Interviewer: The target is methylglyoxal synthase: MPPKPRIALIAHDHKKDDIVAFAARHRAFLSQCELLATGTTGGRLIDEVGLDVTRMLSGPWGGDLQIGAQLAEGRVSAVVFLRDPMTPQPHEPDINALVRACDVHNVPCATNVASAELLLAGLARENGAAQAG

The starting antibody Fv, with heavy (HC) and light (LC) chains each numbered sequentially, is: VH: QLQLQESGPGLVKPSETLTLTCTVSGGSVSISNVAWVWIRQPPGKGLEWIGHIFSGGVTLYNPSLKSRVTVSVDTSKNQFSLKLNSVAATDTALYYCARDNLRDGRDALDIWGQGTLVTVSS VL: QSALTQPASVSGSPGQSITISCTGTSSDLLSYNVVSWYQQHPGKAPELMIYKVSNRPSGVSDRFSGSKSGNTASLTISGLQAEDEADYYCSSYTGLNQLVFGGGTKLTVL

Here is the predicted structure of the unmutated complex.
Amino acid sequence: MPPKPRIALIAHDHKKDDIVAFAARHRAFLSQCELLATGTTGGRLIDEVGLDVTRMLSGPWGGDLQIGAQLAEGRVSAVVFLRDPMTPQPHEPDINALVRACDVHNVPCATNVASAELLLAGLARENGAAQAG
Amino acid sequence: QLQLQESGPGLVKPSETLTLTCTVSGGSVSISNVAWVWIRQPPGKGLEWIGHIFSGGVTLYNPSLKSRVTVSVDTSKNQFSLKLNSVAATDTALYYCARDNLRDGRDALDIWGQGTLVTVSS
Amino acid sequence: QSALTQPASVSGSPGQSITISCTGTSSDLLSYNVVSWYQQHPGKAPELMIYKVSNRPSGVSDRFSGSKSGNTASLTISGLQAEDEADYYCSSYTGLNQLVFGGGTKLTVL
Repeated sequence: MPPKPRIALIAHDHKKDDIVAFAARHRAFLSQCELLATGTTGGRLIDEVGLDVTRMLSGPWGGDLQIGAQLAEGRVSAVVFLRDPMTPQPHEPDINALVRACDVHNVPCATNVASAELLLAGLARENGAAQAG
Repeated sequence: QLQLQESGPGLVKPSETLTLTCTVSGGSVSISNVAWVWIRQPPGKGLEWIGHIFSGGVTLYNPSLKSRVTVSVDTSKNQFSLKLNSVAATDTALYYCARDNLRDGRDALDIWGQGTLVTVSS
Repeated sequence: QSALTQPASVSGSPGQSITISCTGTSSDLLSYNVVSWYQQHPGKAPELMIYKVSNRPSGVSDRFSGSKSGNTASLTISGLQAEDEADYYCSSYTGLNQLVFGGGTKLTVL
């Protein structure tokens, strides 16, 4: 059996509604995945969408770094990181480091909903092909 | 014991808006790990999903109906509602409300209302 | 037309086993393990019989079982009884979490 995809779900404060709506739309596939999320995003995904999510610390308290560590260990299949480009973030270096880690380890990273939709559609297709085989 | 009951008009004229409510009793419409669902069944035909609303307010709709449909929750009345705009004869159906149980990845409609017939006729 | 295809009707005699199939029109529709089966008696609301392909809710007889192989889900009813005469619908979710029902199967108990 191929391993379950492990997907990290991260959103800035103004994007938390967007990532919850995204997760609701993709609930069928995400329910078959191992899910990581930063603090409050993870809580909302559990409560509002009914997903089984491993909660990291919040972004300001190092949640992005926790996910980055798993990326570096090769344990993350994809990252959905819905960024708010219009609001400066106090932990911006951690955010940039996470995106760079995705680049270094060749892990798909979507930073907006349009990219995330394409990313998950591709992952679902690959996972469906492996399940069929 | 949670129960669901649909209510609304039995007859609606073409081009008007259909509004149905579903009253939740024996439980809260605000409960986590559920979605509230509208389903319809045209006479003598099969079941058709209309839309979902999750406890946090996120809605998902059948693409064929999305331009005409709104689902909402009224926590003060412990109800959720369906609005279907610009109805036509093809919207004549038995309308059900249901609970989608999301716990443990079930994604199954484990509680249904009794259904209410809506006829669209001039 | 439904993206989940069921036979229009199935019949069996009391005590027999019957199987109702549910086949997706594309390879991606039954890729998830979110297949459910509903029983609907005339004039009544549907009732959940099977969820997550093969699980029975509390109160549903163990005569009802579900399975999936490739792009086809199956509901099997063993020890067929007169009360099993009803319409049966399968359902699944698309990759965009859209709920799809099969066209329904009328089960007649002879």

Designer: All structures and binding outcomes here come from computation, not measurement.

Interviewer: The first step combines HC S32L, HC V58Y and LC Y32V. Is binding tighter, looser or the same?

Designer: Far looser, by prediction. Originally, HC S32 rests against target D47, HC V58 against target A21, and LC Y32 against target A28, F29 and Q32. The variant has no reliable pose, so I cannot separate possible crowding by the larger HC residues from loss of the LC ring. The start remains the baseline.

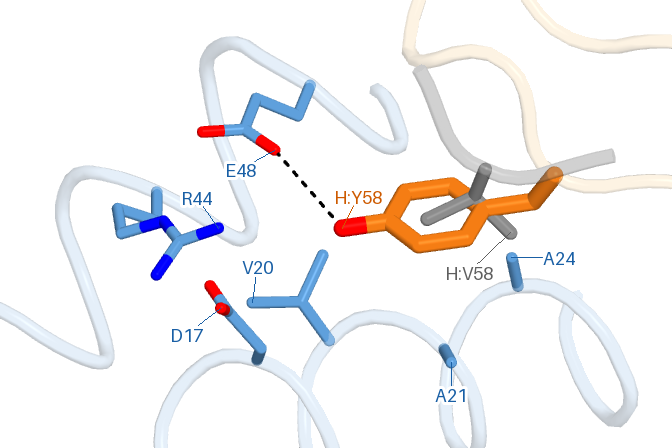
HC V58Y near target V20, A21 and A24, with the old side chain gray, the new one orange and target residues blue. Here and below, any dashes link polar atoms that lie close in one sampled model; only those that persist from model to model count as bonds in the text.

Interviewer: How do HC S32N, HC G56L and LC Y32F affect affinity?

Designer: Predicted affinity falls sharply. Phenylalanine keeps the ring that lies on the target, but asparagine and leucine add bulk beside target D47 and E48. With no dependable placement for this variant, the blame stays unassigned.

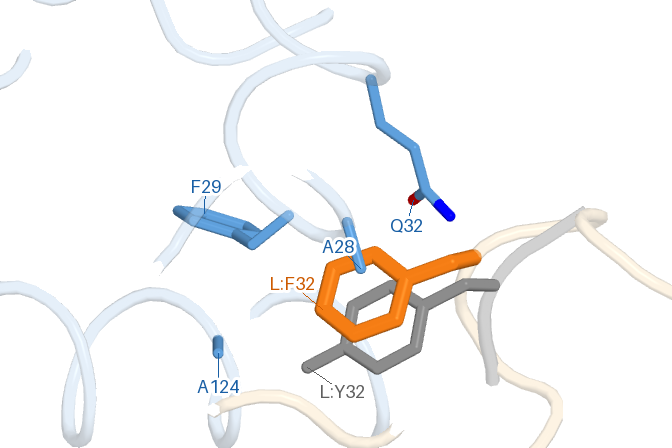
LC Y32F, overlaid on the earlier pose, with target A28, F29 and Q32.

Interviewer: Would HC L60N with LC Y32L make a stronger or weaker binder?

Designer: Much weaker, as modelled. HC L60 lies against target R25, and polar asparagine may cover the arginine's hydrocarbon stem less well. Leucine also lacks the flat face of LC Y32. Either could matter, but the new pose is uncertain.

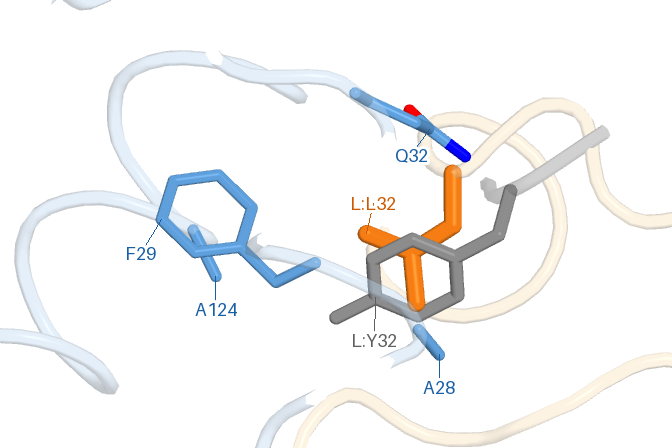
LC Y32L beside target A28, F29 and Q32.

Interviewer: What is your verdict on HC G56D alone?

Designer: Far looser predicted binding. The glycine only grazes target E48, yet replacing it leaves no trustworthy pose. The loop may need glycine's small size or backbone freedom, which would also fit the leucine result. Aspartate might additionally repel target E48.

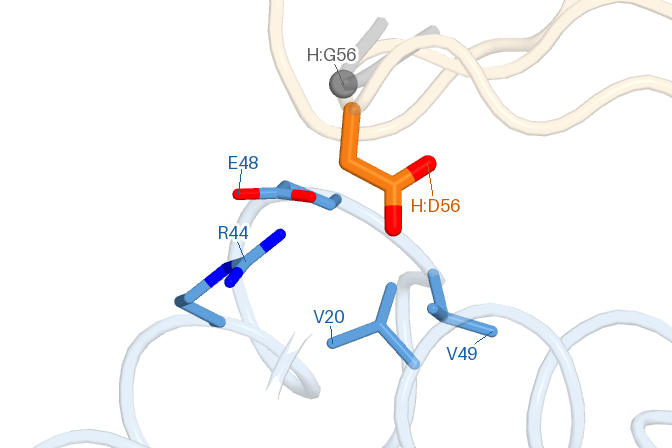
HC G56D, placed on the earlier pose, near target R44, E48 and V49.

Interviewer: Evaluate the effect of HC S55K with HC D107G.

Designer: Computed affinity increases greatly. HC S55 hardly reaches target D47 and E48, whereas the long, positive lysine lies against both and forms a salt bridge with D47. HC G107 gives up the aspartate's salt bridge to target R27. Elsewhere, HC S32 trades packing for a hydrogen bond to target D47, and HC L102 picks up target V49.

Matching the acidic patch is a plausible explanation, though this step does not separate the swaps. Both enter the baseline.

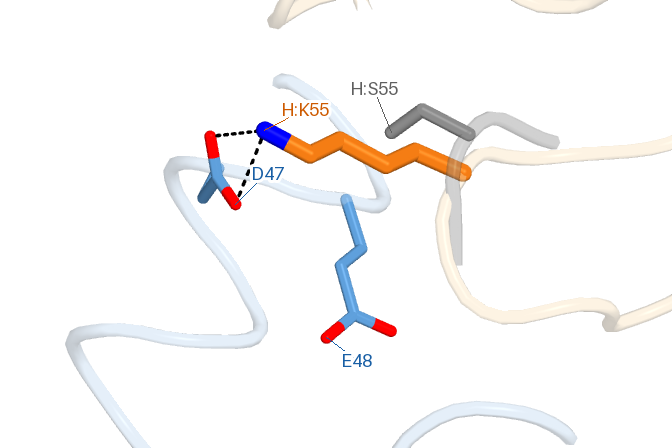
HC S55K with target D47 and E48.

Interviewer: With HC K55Y and LC L96Y, is the binder stronger or weaker?

Designer: Weaker, by prediction. HC Y55 still meets target D47 and E48 but cannot make the salt bridge. HC S32 slips from hydrogen bonding back to packing, and HC L102 loses target V49. LC Y96 settles against target H26, which leucine only brushed, but that apparently does not compensate. Neither swap stays.

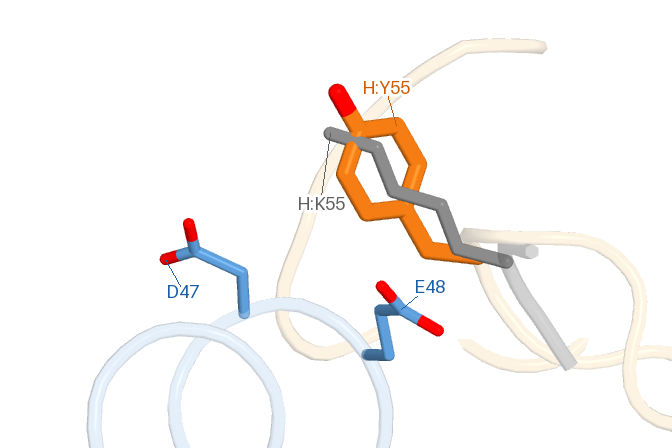
HC K55Y beside target D47 and E48.

Interviewer: Tighter, looser or the same for HC G56H, HC L102I and LC N33V?

Designer: Predicted to be much looser. In the baseline, HC L102 contacts target R27 and V49 while its backbone hydrogen-bonds to R27, and LC N33 skims target Q32. Isoleucine branches closer to the backbone and might disturb that fit, and HC G56 again gains a side chain. No credible pose emerges to distinguish these possibilities.

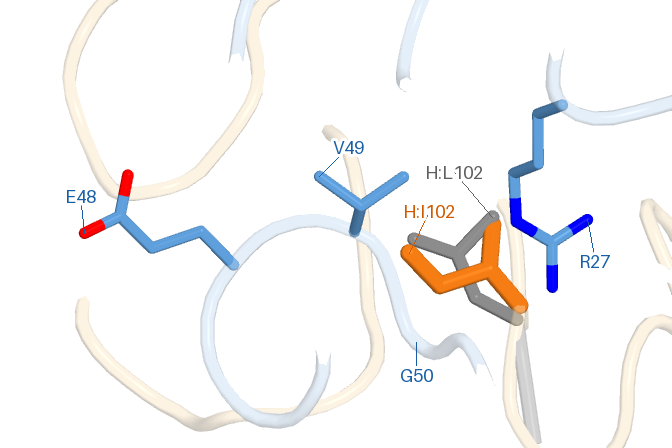
HC L102I, superimposed on the earlier pose, with target R27 and V49.

Interviewer: What happens to affinity with HC S32T and LC G95V?

Designer: It drops steeply in the prediction. HC T32 loses the serine's hydrogen bond to target D47, HC K55 loses its packing and salt bridge there, and HC N33 loses a hydrogen bond to the backbone of target I46. LC V95 reaches target A124, where glycine only skirted target R25 and H26, and LC N97 gains contacts with target R27 and A28. I infer that the grip around target D47 outweighs those additions.

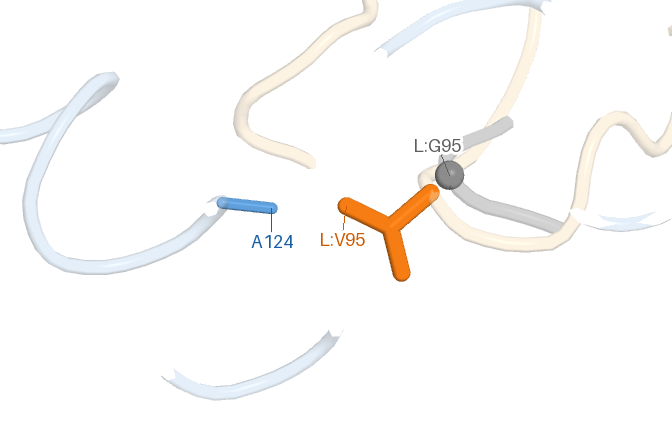
LC G95V with target A124.

Interviewer: Would you call the LC N97F variant stronger or weaker?

Designer: Stronger, as computed. Phenylalanine gives up asparagine's hydrogen bond to the backbone of target A24, but keeps the backbone-to-backbone bond and packing with target R25 and extends onto target R27. HC L60 also gains target A24. An aromatic ring can lie along arginine side chains, which probably repays the lost bond. This swap joins the baseline.

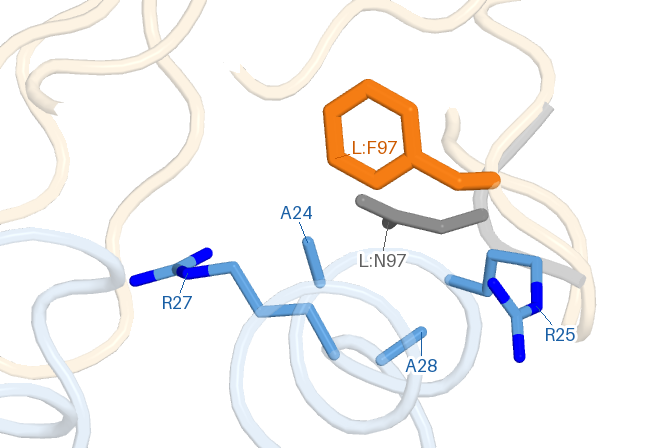
LC N97F among target A24, R25, R27 and A28.

Interviewer: Give a verdict on LC S31R, LC Y32R and LC F97Y.

Designer: Far looser, by prediction. The antibody adopts a different pose. LC residue 32 leaves target A28, F29 and Q32 for target W61 and a salt bridge with target D94. LC Y97 moves from the arginines to a patch including target W61, L65 and L98, while LC R31 holds no lasting contact. These new contacts replace the original site rather than adding to it, and the baseline stands.

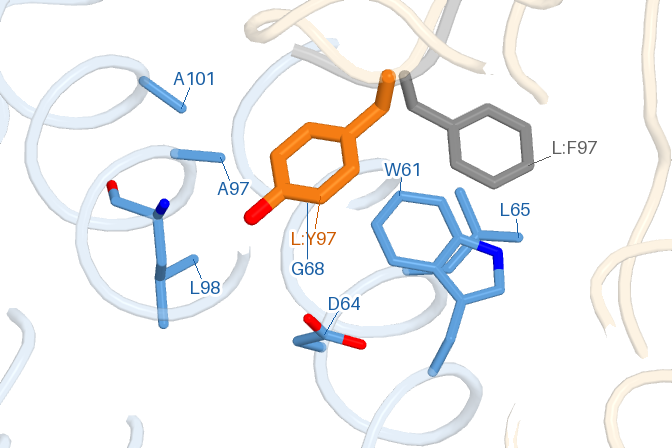
LC F97Y, with the old binder laid onto the new pose, near target W61, L65 and L98.

Interviewer: How does affinity respond to HC L60M with HC R106D?

Designer: Modelled affinity decreases greatly. Methionine keeps leucine's contacts with target A24 and R25, and HC F54 gains target V49. However, the hydrogen bond from the backbone of HC R106 to target R27 disappears, leaving aspartate in only faint contact. Reversing the charge may shift the loop, although a cost from methionine cannot be excluded.

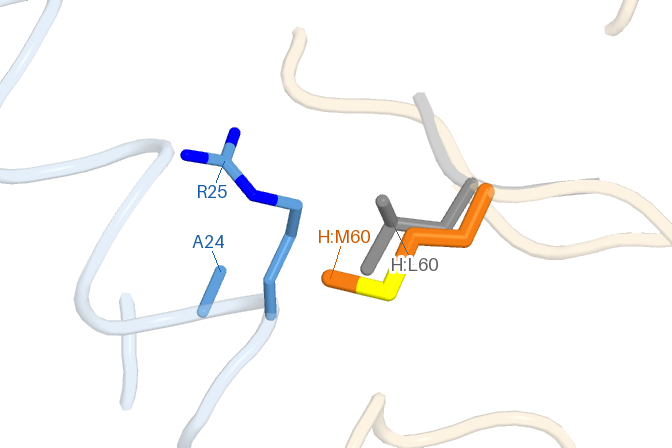
HC L60M beside target A24 and R25.

Interviewer: Stronger or weaker with HC G107Y, LC Y32T and LC L96M?

Designer: Expected to be much weaker. Tyrosine adds bulk where HC G107 just brushes target R27, threonine removes the ring covering target A28, F29 and Q32, and methionine replaces a leucine resting on target H26. The variant cannot be placed reliably, so contacts do not settle the cause.

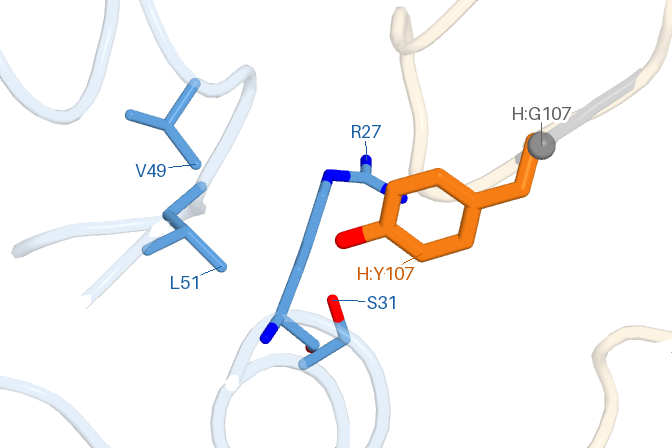
HC G107Y, overlaid on the earlier pose, near target R27, S31 and V49.

Interviewer: Does LC S31Q tighten binding, loosen it or leave it the same?

Designer: Predicted binding is about the same. Serine only grazes target Q32, while the glutamine variant makes a backbone hydrogen bond to it. A new hydrogen bond may do little more than replace one to water. The baseline keeps serine.

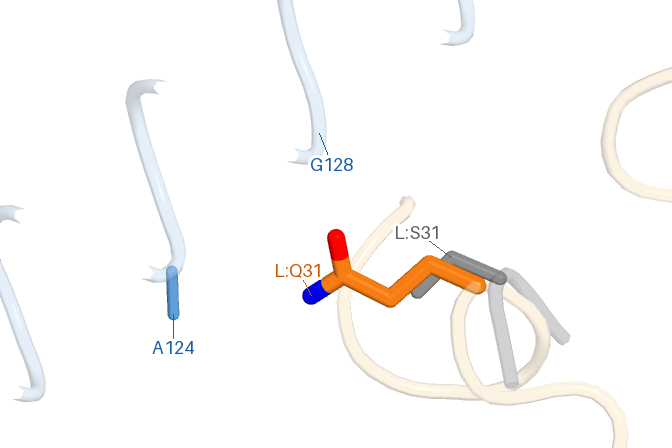
LC S31Q with target A124 and G128.

Interviewer: Evaluate HC F54Y together with HC K55S.

Designer: Computed affinity falls a long way. Serine removes the charge that pairs with target D47, and tyrosine adds a hydroxyl to the ring lying on nonpolar target A24. Both are plausible costs, but there is no convincing pose to check them against.

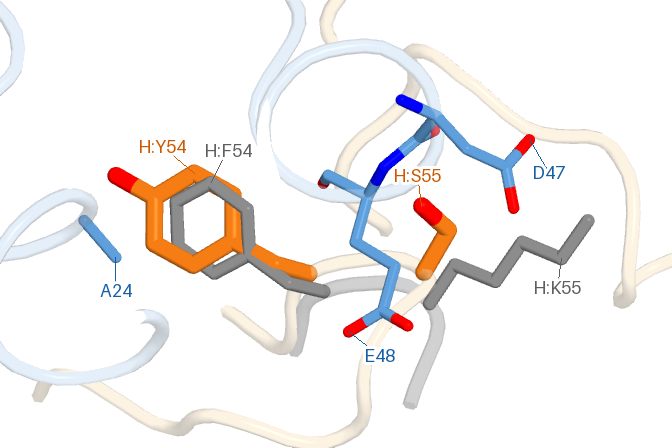
HC F54Y and HC K55S, placed on the earlier pose, with target A24, D47 and E48.

Interviewer: Would HC F54H, HC L102T and LC F97W strengthen or weaken the binder?

Designer: Weaken it greatly, the prediction says. Histidine and threonine bring polarity where hydrophobic side chains meet target A24, R27 and V49. Tryptophan stays aromatic but may be too large beside target R25 and R27. The pose is unresolved, so these remain inferences.

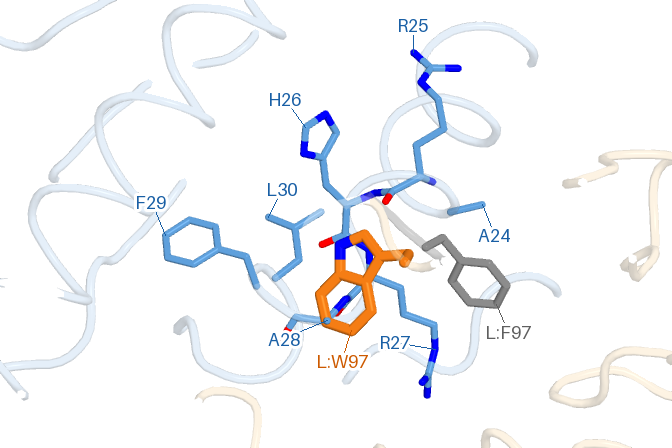
LC F97W, superimposed on the earlier pose, near target R25, H26 and R27.

Interviewer: And your verdict on HC N33R, LC L29V and LC S31H?

Designer: Tighter, as modelled. HC R33 keeps the backbone-to-backbone bond with target D47 and exchanges asparagine's hydrogen bond to the backbone of target I46 for packing against target I46 and G50. LC H31 reaches target G128, where serine merely skimmed target Q32. LC residue 29 makes no lasting contact either way. Longer reach may explain the gain, but no swap is isolated. All three are carried forward.

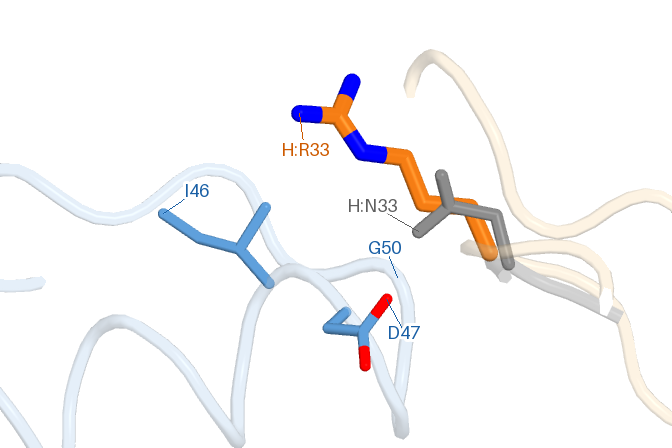
HC N33R with target I46, D47 and G50.

Interviewer: Which design ranks best overall?

Designer: This baseline, carrying HC N33R, S55K and D107G with LC L29V, S31H and N97F. It is predicted to bind far better than the start, with a confidently modelled interface: VH: QLQLQESGPGLVKPSETLTLTCTVSGGSVSISRVAWVWIRQPPGKGLEWIGHIFKGGVTLYNPSLKSRVTVSVDTSKNQFSLKLNSVAATDTALYYCARDNLRDGRGALDIWGQGTLVTVSS VL: QSALTQPASVSGSPGQSITISCTGTSSDVLHYNVVSWYQQHPGKAPELMIYKVSNRPSGVSDRFSGSKSGNTASLTISGLQAEDEADYYCSSYTGLFQLVFGGGTKLTVL

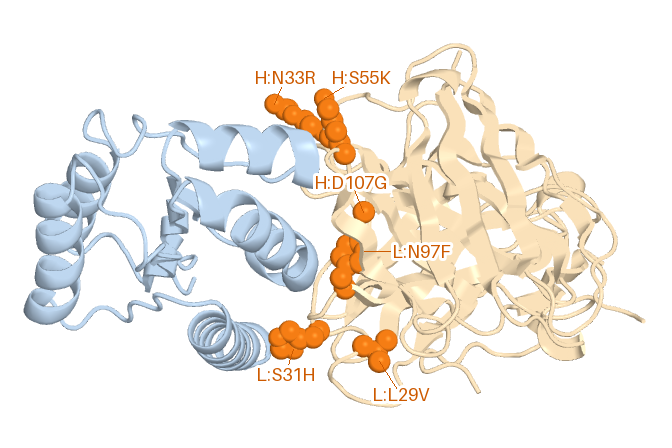
The final complex, with the target pale blue, the binder pale orange and side chains that differ from the start as orange spheres.

Interviewer: What does this target want from a binder?

Designer: Around target D47 and E48, the predictions favor a long positive side chain at HC 55, a small hydrogen-bonding serine at HC 32, and arginine at HC 33 reaching target I46 and G50.

Along the helical stretch from target A21 to Q32, they favor hydrophobic and aromatic surfaces: HC F54, V58, L60 and L102, with LC Y32, L96 and F97. Of these, only LC F97, against target R25 and R27, has support from a single swap. The backbones of HC L102 and R106 also hold target R27.

The predictions favor keeping glycine at HC 56 and avoiding changes that disrupt the bonds to target D47 or the backbone bonds to target R27. Every variant replacing LC Y32, HC F54 or HC L102 ranks far lower, though always with other swaps present. New contacts elsewhere appear to be a poor trade for those anchors.